# Fitting a nanobody to a Morganella DUF2591 protein

The target is a DUF2591 domain-containing protein from Morganella.

Target sequence: MSGHPHADLMAKAAEIAKTDKEWYRHFEFKTCVMSSWSQLVWASCFDPNVQYRLKPRFIDINGHQVPEPVRVQLGYGTWFYVPSTDCVEMMAKIKWTGDEYCEHYLRSGIIHTNSAAAICHTIALLSFTQK

Starting nanobody, numbered sequentially along its chain: QVKLEESGGGLVQAGGSLRLSCAASGSIYSLSTIGWFRQAPGKEREFVADIKIKDDSTYYADSVKGRFTIYRDNYKNTVYLQMNSLKPEDTAVYYCNAQDHRRRRTYWGQGTQVTVSS

Co-folded model of the target and the binder:
């Protein structure tokens, strides 16, 4: 009926391990008592009662660490966020419909899965012109 | 500014049918899509179906394909959701949603309750 809750991450770990014997450094974990994620520092069993994730990746924009934008098409009806330098919210929430606007955002490398990431991206863009 | 007014919700027995309506008014010329989301208690709003205004193409969530049909009237100001073969799992508040991708605007109606009894 159900497999291991971290089966997909275990598969990713195995794929990484083919070329990096310190594969675990690509992952973070969070127990129920922790307030933030910590880097996995040794080869671990993926404990079903612990949260795990791939370490978030960032790009550098003018000295700002911006979460890496989405590089693949989203599912129809999925919400995404883009930076917006001309509104006080500093982001826009958009529904993926696969139209020319959605494809333009994808090609432009500005799609994010949460508002905080898009706002971070806006701040980085504004840093080129703010005094 | 777009106003969306939903109607047609109610109580229906499982296996029954309902038709929801969403009347759009205001600055509707540049809308990209009009459609529906729904929200069951304790869950996130989820996509149900929409129509692209440009070419009337329709899209459905997998959970409603084959049972729900979305369409517009001849004047293109009202969008209907025909809901057939209703299940208790379809119980939710249904919200009309319009997306203007050019202006980066999302519009919501106030919602209409659909309750499917077993």
């Amino acid at each position: 009926m159900s497999g291991h809750p971290h089966a997909d991450l275990m598969a990713k770990a195995a794929e990484i391990a083919k070329t990096d014997k310190e594969w675990y450094r690509h992952f973070e974990f969070k127990t129920c008592v922790m307030s933030s994620w910590s880097q996995l520092v040794w080869a671990s069993c993926f404990d079903p009662n612990v949260q795990y994730r791939l370490k978030p990746r960032f790009i550098d924009i003018n000295g700002h660490q911006v979460p890496e934008p989405v590089r693949v098409q989203l599912g129809y009806g999925t919400w995404f966020y883009v930076p917006s330098t001309d509104c006080v919210e500093m982001m826009a929430k958009i529904k993926w419909t696969g139209d020319e606007y959605c494809e333009h955002y994808l090609r432009s490398g500005i799609i994010h899965t949460n508002s905080a990431a898009a706002i971070c991206h806006t701040i980085a863009l504004l840093s080129f012109t703010q005094k | 500014q777009v106003k969306l007014e939903e109607s047609g919700g109610g109580l229906v027995q499982a296996g029954g049918s309902l038709r929801l309506s969403c009347a759009a008014s205001g600055s509707i010329y540049s809308l990209s899509t009009i459609g529906w989301f729904r929200q069951a208690p304790g869950k996130e709003r989820e996509f149900v179906a929409d129509i692209k205004i440009k070419d009337d193409s329709t899209y459905y969530a997998d959970s409603v394909k084959g049972r729900f049909t979305i369409y517009r009237d001849n004047y293109k100001n009202t969008v209907y959701l025909q809901m057939n073969s209703l299940k208790p799992e379809d119980t939710a508040v249904y919200y009309c949603n319009a997306q203007d991708h050019r202006r980066r605007r999302t519009y919501w109606g106030q919602g209409t309750q659909v309750t499917v009894s077993s």

All structures and binding effects here are computed, not measured, and may be mistaken.

## 1. Ser32 to lysine

Problem: What does lysine in place of Ser32, in the nanobody's CDR1 loop, do?

Solution: This mutant is expected to be a much weaker binder than the starting design, which remains the incumbent. Serine only grazes the target's Asp99. Lysine might seem a natural partner for that acid, but the mutant has no reliable binding pose, so contacts cannot explain the loss.

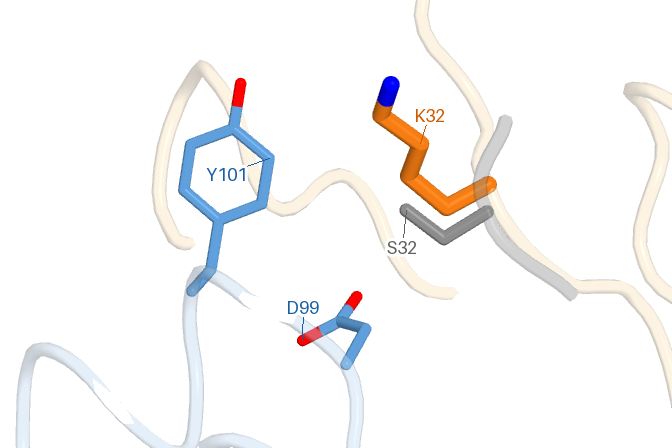
Lysine (orange) in place of Ser32 (gray), with the target's Asp99 and Tyr101 (blue). Throughout, dashed lines are the polar contacts of just the one model drawn; the discussion ignores those that don't recur across predictions.

## 2. Lys52 to tyrosine

Problem: How does tyrosine in place of Lys52, in CDR2, fare?

Solution: A much weaker binder is expected. Lysine rests against the target's Thr97 and hydrogen-bonds to its backbone, whereas the mutant cannot be placed with confidence. A rigid ring may be unable to reproduce the reach of lysine's flexible chain.

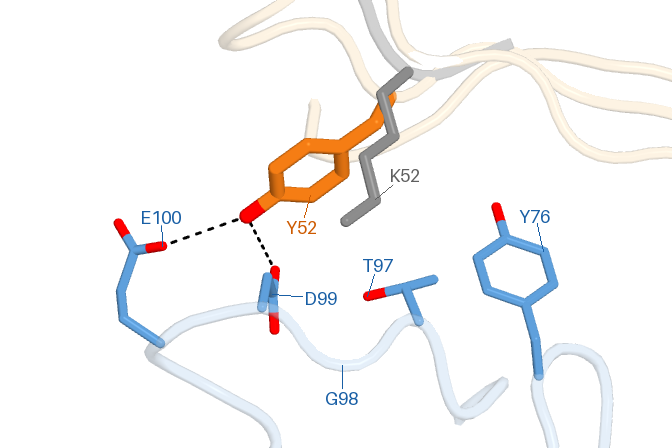
Tyrosine in place of Lys52, with target residues including Tyr76 and Thr97.

## 3. Gln99 to tryptophan

Problem: What happens with tryptophan in place of Gln99, in CDR3?

Solution: The result is expected to be a weaker binder than the incumbent. Glutamine lies against the target's Trp79 and Lys95. No dependable pose emerges with tryptophan, perhaps because it is too bulky for that space.

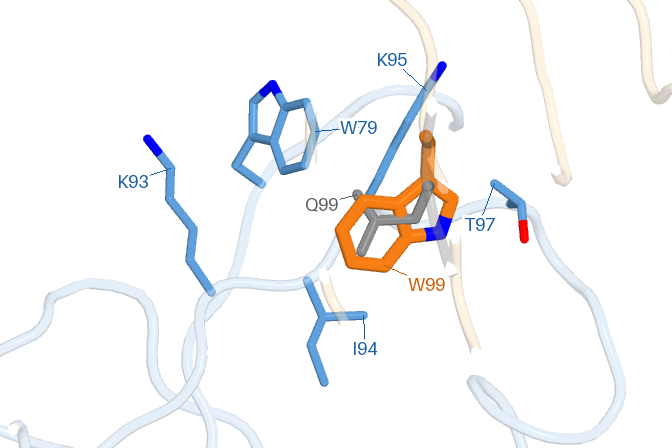
Tryptophan in place of Gln99, with target residues including Trp79 and Lys95.

## 4. Thr106 to asparagine

Problem: What comes of asparagine in place of Thr106, in CDR3?

Solution: This mutant is expected to be a much stronger binder, and it becomes the incumbent. Asparagine keeps threonine's contact with the target's Trp79 and adds a hydrogen bond to the backbone of target Lys93. Its amide reaches farther than threonine's hydroxyl, which plausibly lets it engage that strand.

Nearby, a hydrogen bond to the target's Lys95 backbone passes from the nanobody's His101 to its Gln99. His101 also loses touch with the target's Ile94 and Thr97.

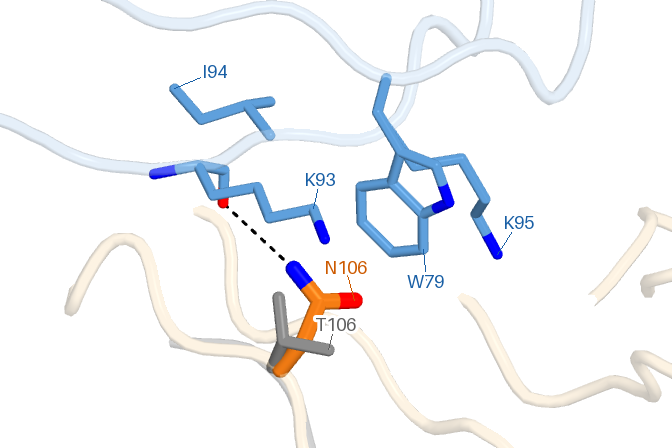
Asparagine in place of Thr106, with the target's Trp79, Lys93, Ile94 and Lys95.

## 5. Arg104 to tyrosine

Problem: With Asn106 carried forward, what does tyrosine in place of Arg104, in CDR3, do?

Solution: The substitution is expected to give a weaker binder. In the incumbent, arginine leans on the target's Ala92, and tyrosine touches both that residue and Ile94. The added contact does not explain the decline, though arginine's charge or flexibility may matter.

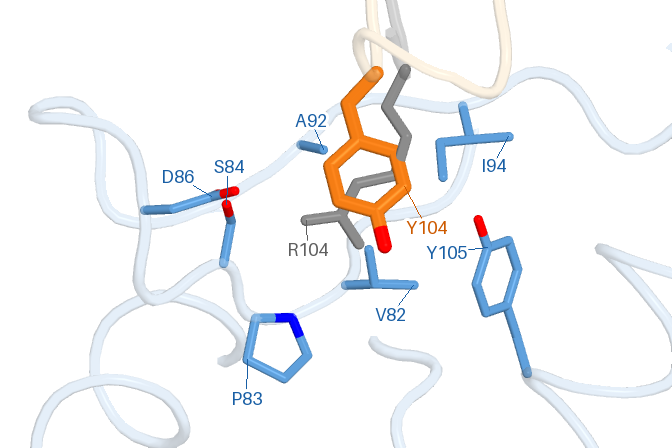
Tyrosine in place of Arg104, with target residues including Asp86, Ala92 and Ile94.

## 6. Asp50 to glutamine

Problem: How does the design respond to glutamine in place of Asp50, in CDR2?

Solution: It is expected to be a much weaker binder. Aspartate forms a salt bridge with the target's Lys95, and both touches and hydrogen-bonds to target Tyr76. The mutant finds no convincing pose. Glutamine can hydrogen-bond but is longer and neutral, so the lost charge is a likely cause.

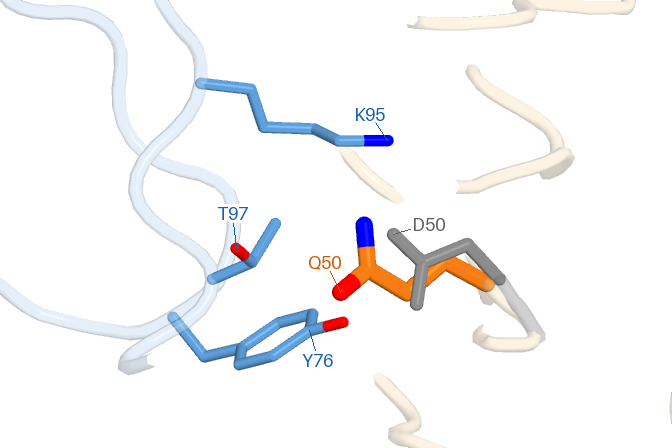
Glutamine in place of Asp50, laid onto the earlier design's pose, with the target's Tyr76, Lys95 and Thr97.

## 7. Asn106 to leucine

Problem: What is the effect of leucine in place of Asn106, in CDR3?

Solution: Compared with the incumbent, this is expected to be a much weaker binder. Leucine sits against the target's Trp79 and Lys93, but its hydrocarbon side chain cannot hydrogen-bond to the Lys93 backbone. The nanobody's Asn97 also loses its hydrogen bond to target Lys95. Packing alone appears to be a poor exchange for these polar links.

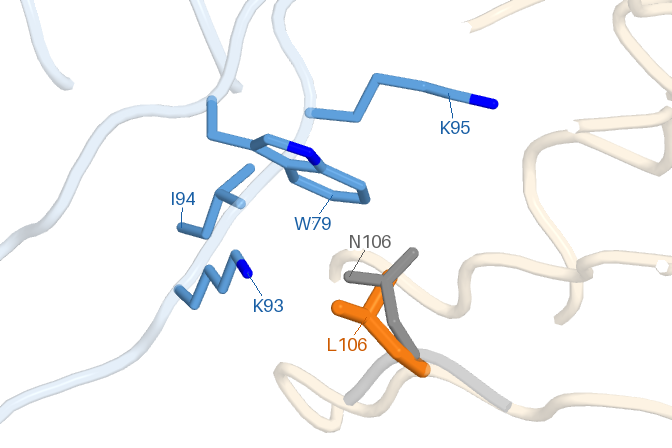
Leucine in place of Asn106, with target residues including Trp79 and Lys93.

## 8. His101 to asparagine

Problem: What follows from asparagine in place of His101, in CDR3?

Solution: A stronger binder is expected, and this mutant takes over as the incumbent. Histidine hydrogen-bonds to the target's Asp99 and rests on target Tyr101. Asparagine instead nestles against Asp99, hydrogen-bonding to it and to Thr97 in the same target loop.

The nanobody's Arg102 and Arg104 also gain contact with the target's Tyr101 and Ile94, respectively. Removing the ring may help CDR3 settle, though the contacts do not single out a cause.

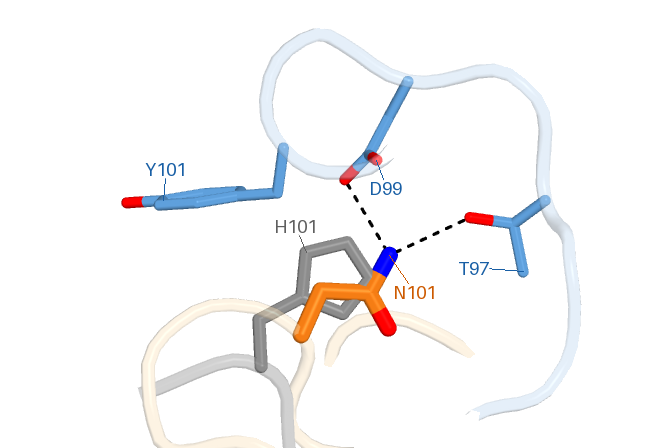
Asparagine in place of His101, with the target's Thr97, Asp99 and Tyr101.

## 9. Asp50 to histidine

Problem: In a nanobody carrying Asn101 and Asn106, how does histidine in place of Asp50 fare?

Solution: The mutant is expected to be a much weaker binder. Histidine preserves the packing and hydrogen bond with the target's Tyr76, but touches target Lys95 without a salt bridge. The nanobody's framework Phe47 loses contact with the target's Tyr76, Gly77 and Lys95.

New CDR3 contacts with the target's Ile94, Tyr101 and Tyr105 do not compensate. This again suggests that position 50 needs its negative charge, and perhaps its small size.

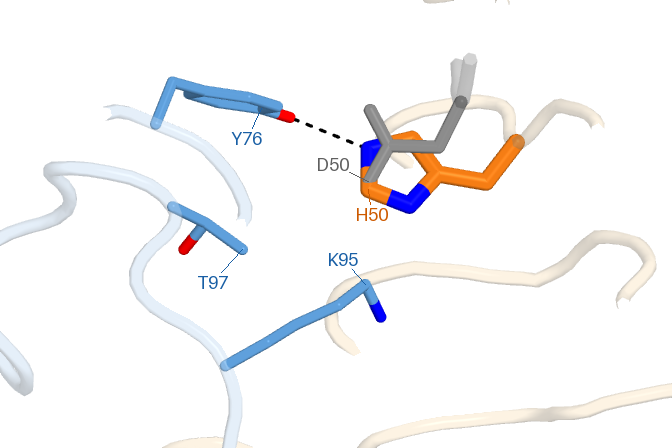
Histidine in place of Asp50, with the target's Tyr76, Lys95 and Thr97.

## 10. Asp56 to glycine

Problem: What does glycine in place of Asp56, in CDR2, do?

Solution: Binding is expected to stay about the same, and the incumbent is kept. Neither residue makes lasting contact with the target, which probably explains why this aspartate is dispensable.

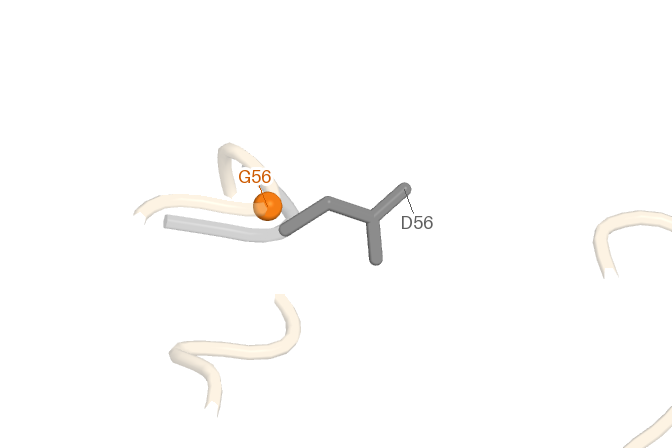
Glycine in place of Asp56, with no target residue near enough to draw.

## 11. Asn101 to leucine

Problem: What happens with leucine in place of Asn101, in CDR3?

Solution: This is expected to be about as strong a binder as the incumbent, so Asn101 stays. Leucine gives up the hydrogen bonds to the target's Thr97 and Asp99 and lies against target Tyr101. The nanobody's Arg102 loses contact with that tyrosine, and its Phe47 with target Lys95.

Those hydrogen bonds therefore seem replaceable. Asparagine and leucine have similar shapes, so fit may count for more than polarity here.

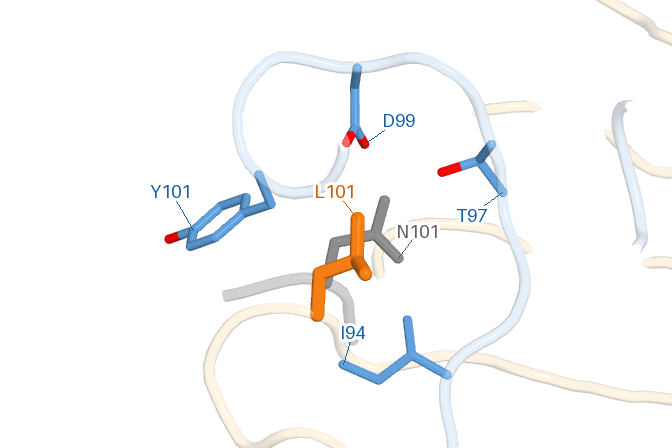
Leucine in place of Asn101, with the target's Ile94, Thr97, Asp99 and Tyr101.

## 12. Arg102 to lysine

Problem: How does lysine in place of Arg102, in CDR3, compare?

Solution: A binder of similar strength is expected, and arginine is retained. Both side chains rest against Tyr101 in a target helix. Each is long and positively charged, and either appears able to supply this contact.

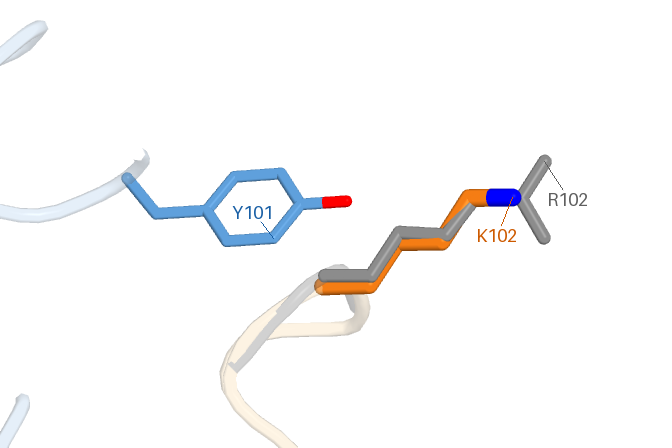
Lysine in place of Arg102, with the target's Tyr101.

## 13. Tyr59 to isoleucine

Problem: What comes of isoleucine in place of Tyr59, in CDR2?

Solution: The mutant is expected to bind about as well as the incumbent, which stands. Isoleucine touches the target's Tyr76 as tyrosine does, although the nanobody's Phe47 slips away from target Lys95. Nonpolar surface seems sufficient here, with or without an aromatic ring.

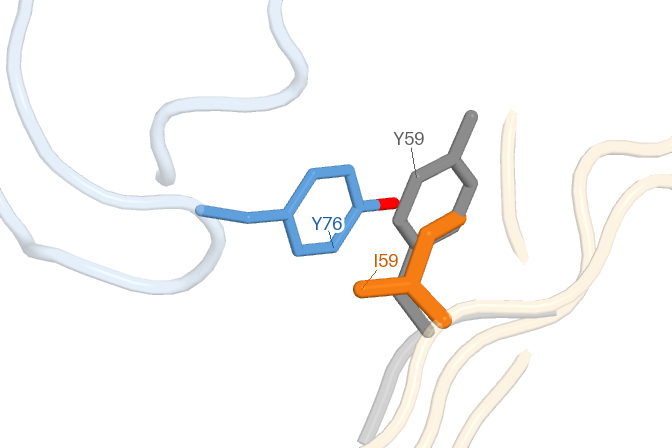
Isoleucine in place of Tyr59, with the target's Tyr76.

## 14. Asn106 to methionine

Problem: What is the effect of methionine in place of Asn106, in CDR3?

Solution: This substitution is expected to make a weaker binder. Methionine spreads across the target's Trp79, Lys93 and Ile94 but forfeits the backbone hydrogen bond. The nanobody's Asp50, Gln99 and Asn101 gain packing, while its Arg104 lets go of the target's Ser84 and Ala92. As with leucine here, extra nonpolar contact apparently cannot replace the amide's bond.

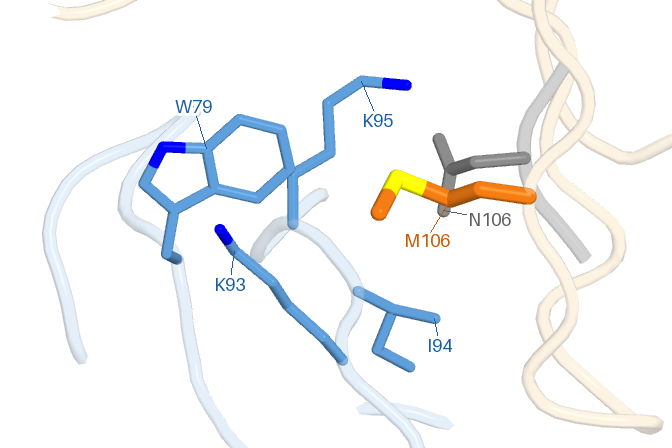
Methionine in place of Asn106, with the target's Trp79, Lys93, Ile94 and Lys95.

## 15. Asp50 to threonine

Problem: How does threonine in place of Asp50, in CDR2, fare?

Solution: It is expected to be a much weaker binder. Aspartate engages the target's Tyr76 and Lys95, while this mutant yields no trustworthy pose. Threonine is compact and polar but uncharged, so its result points more toward the missing salt bridge than toward excess bulk.

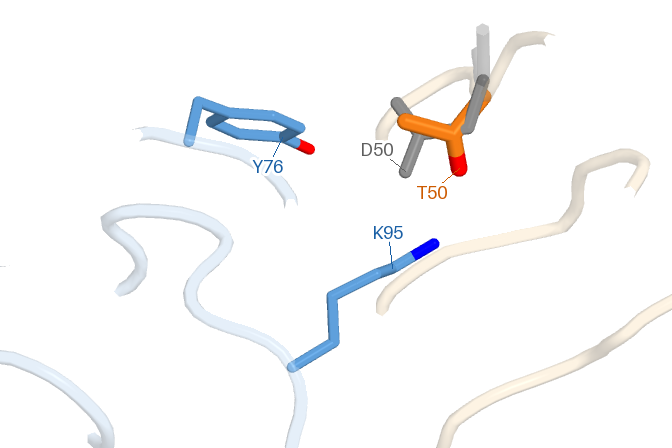
Threonine in place of Asp50, with the target's Tyr76 and Lys95.

## The resulting design

The best design overall has asparagine in place of both His101 and Thr106. It is expected to be a much stronger binder than the starting nanobody, and its interface is predicted with moderate confidence.

Final sequence: QVKLEESGGGLVQAGGSLRLSCAASGSIYSLSTIGWFRQAPGKEREFVADIKIKDDSTYYADSVKGRFTIYRDNYKNTVYLQMNSLKPEDTAVYYCNAQDNRRRRNYWGQGTQVTVSS

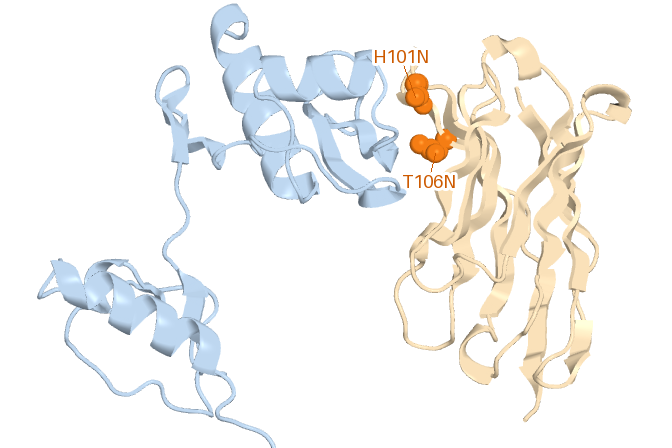
The whole final complex, with the target pale blue, the nanobody pale orange, and its Asn101 and Asn106 side chains as orange spheres.

## What this target wants from a binder

The predictions favor a binder built around the target's Lys95, Tyr76 and Trp79. The nanobody's Asp50 supplies a negative charge for Lys95, while its Thr33, Asn97 and Gln99 add hydrogen bonds. Its framework residues Phe37 and Trp108 cover target Trp79, and its Phe47 covers target Tyr76, though no mutant tests these framework positions.

At nanobody position 106, they favor a short amide that can touch target Trp79 while hydrogen-bonding to the Lys93 backbone. They also favor keeping the nanobody's flexible Lys52, Gln99 and Arg104, and its small Ser32. There is more freedom elsewhere: asparagine or leucine at 101, arginine or lysine at 102, tyrosine or isoleucine at 59, and aspartate or glycine at 56.

The substitutions to avoid, by these predictions, are those that remove the acid at 50, put a nonpolar side chain at 106, place lysine at 32, or bring large aromatic rings to 52, 99 or 104.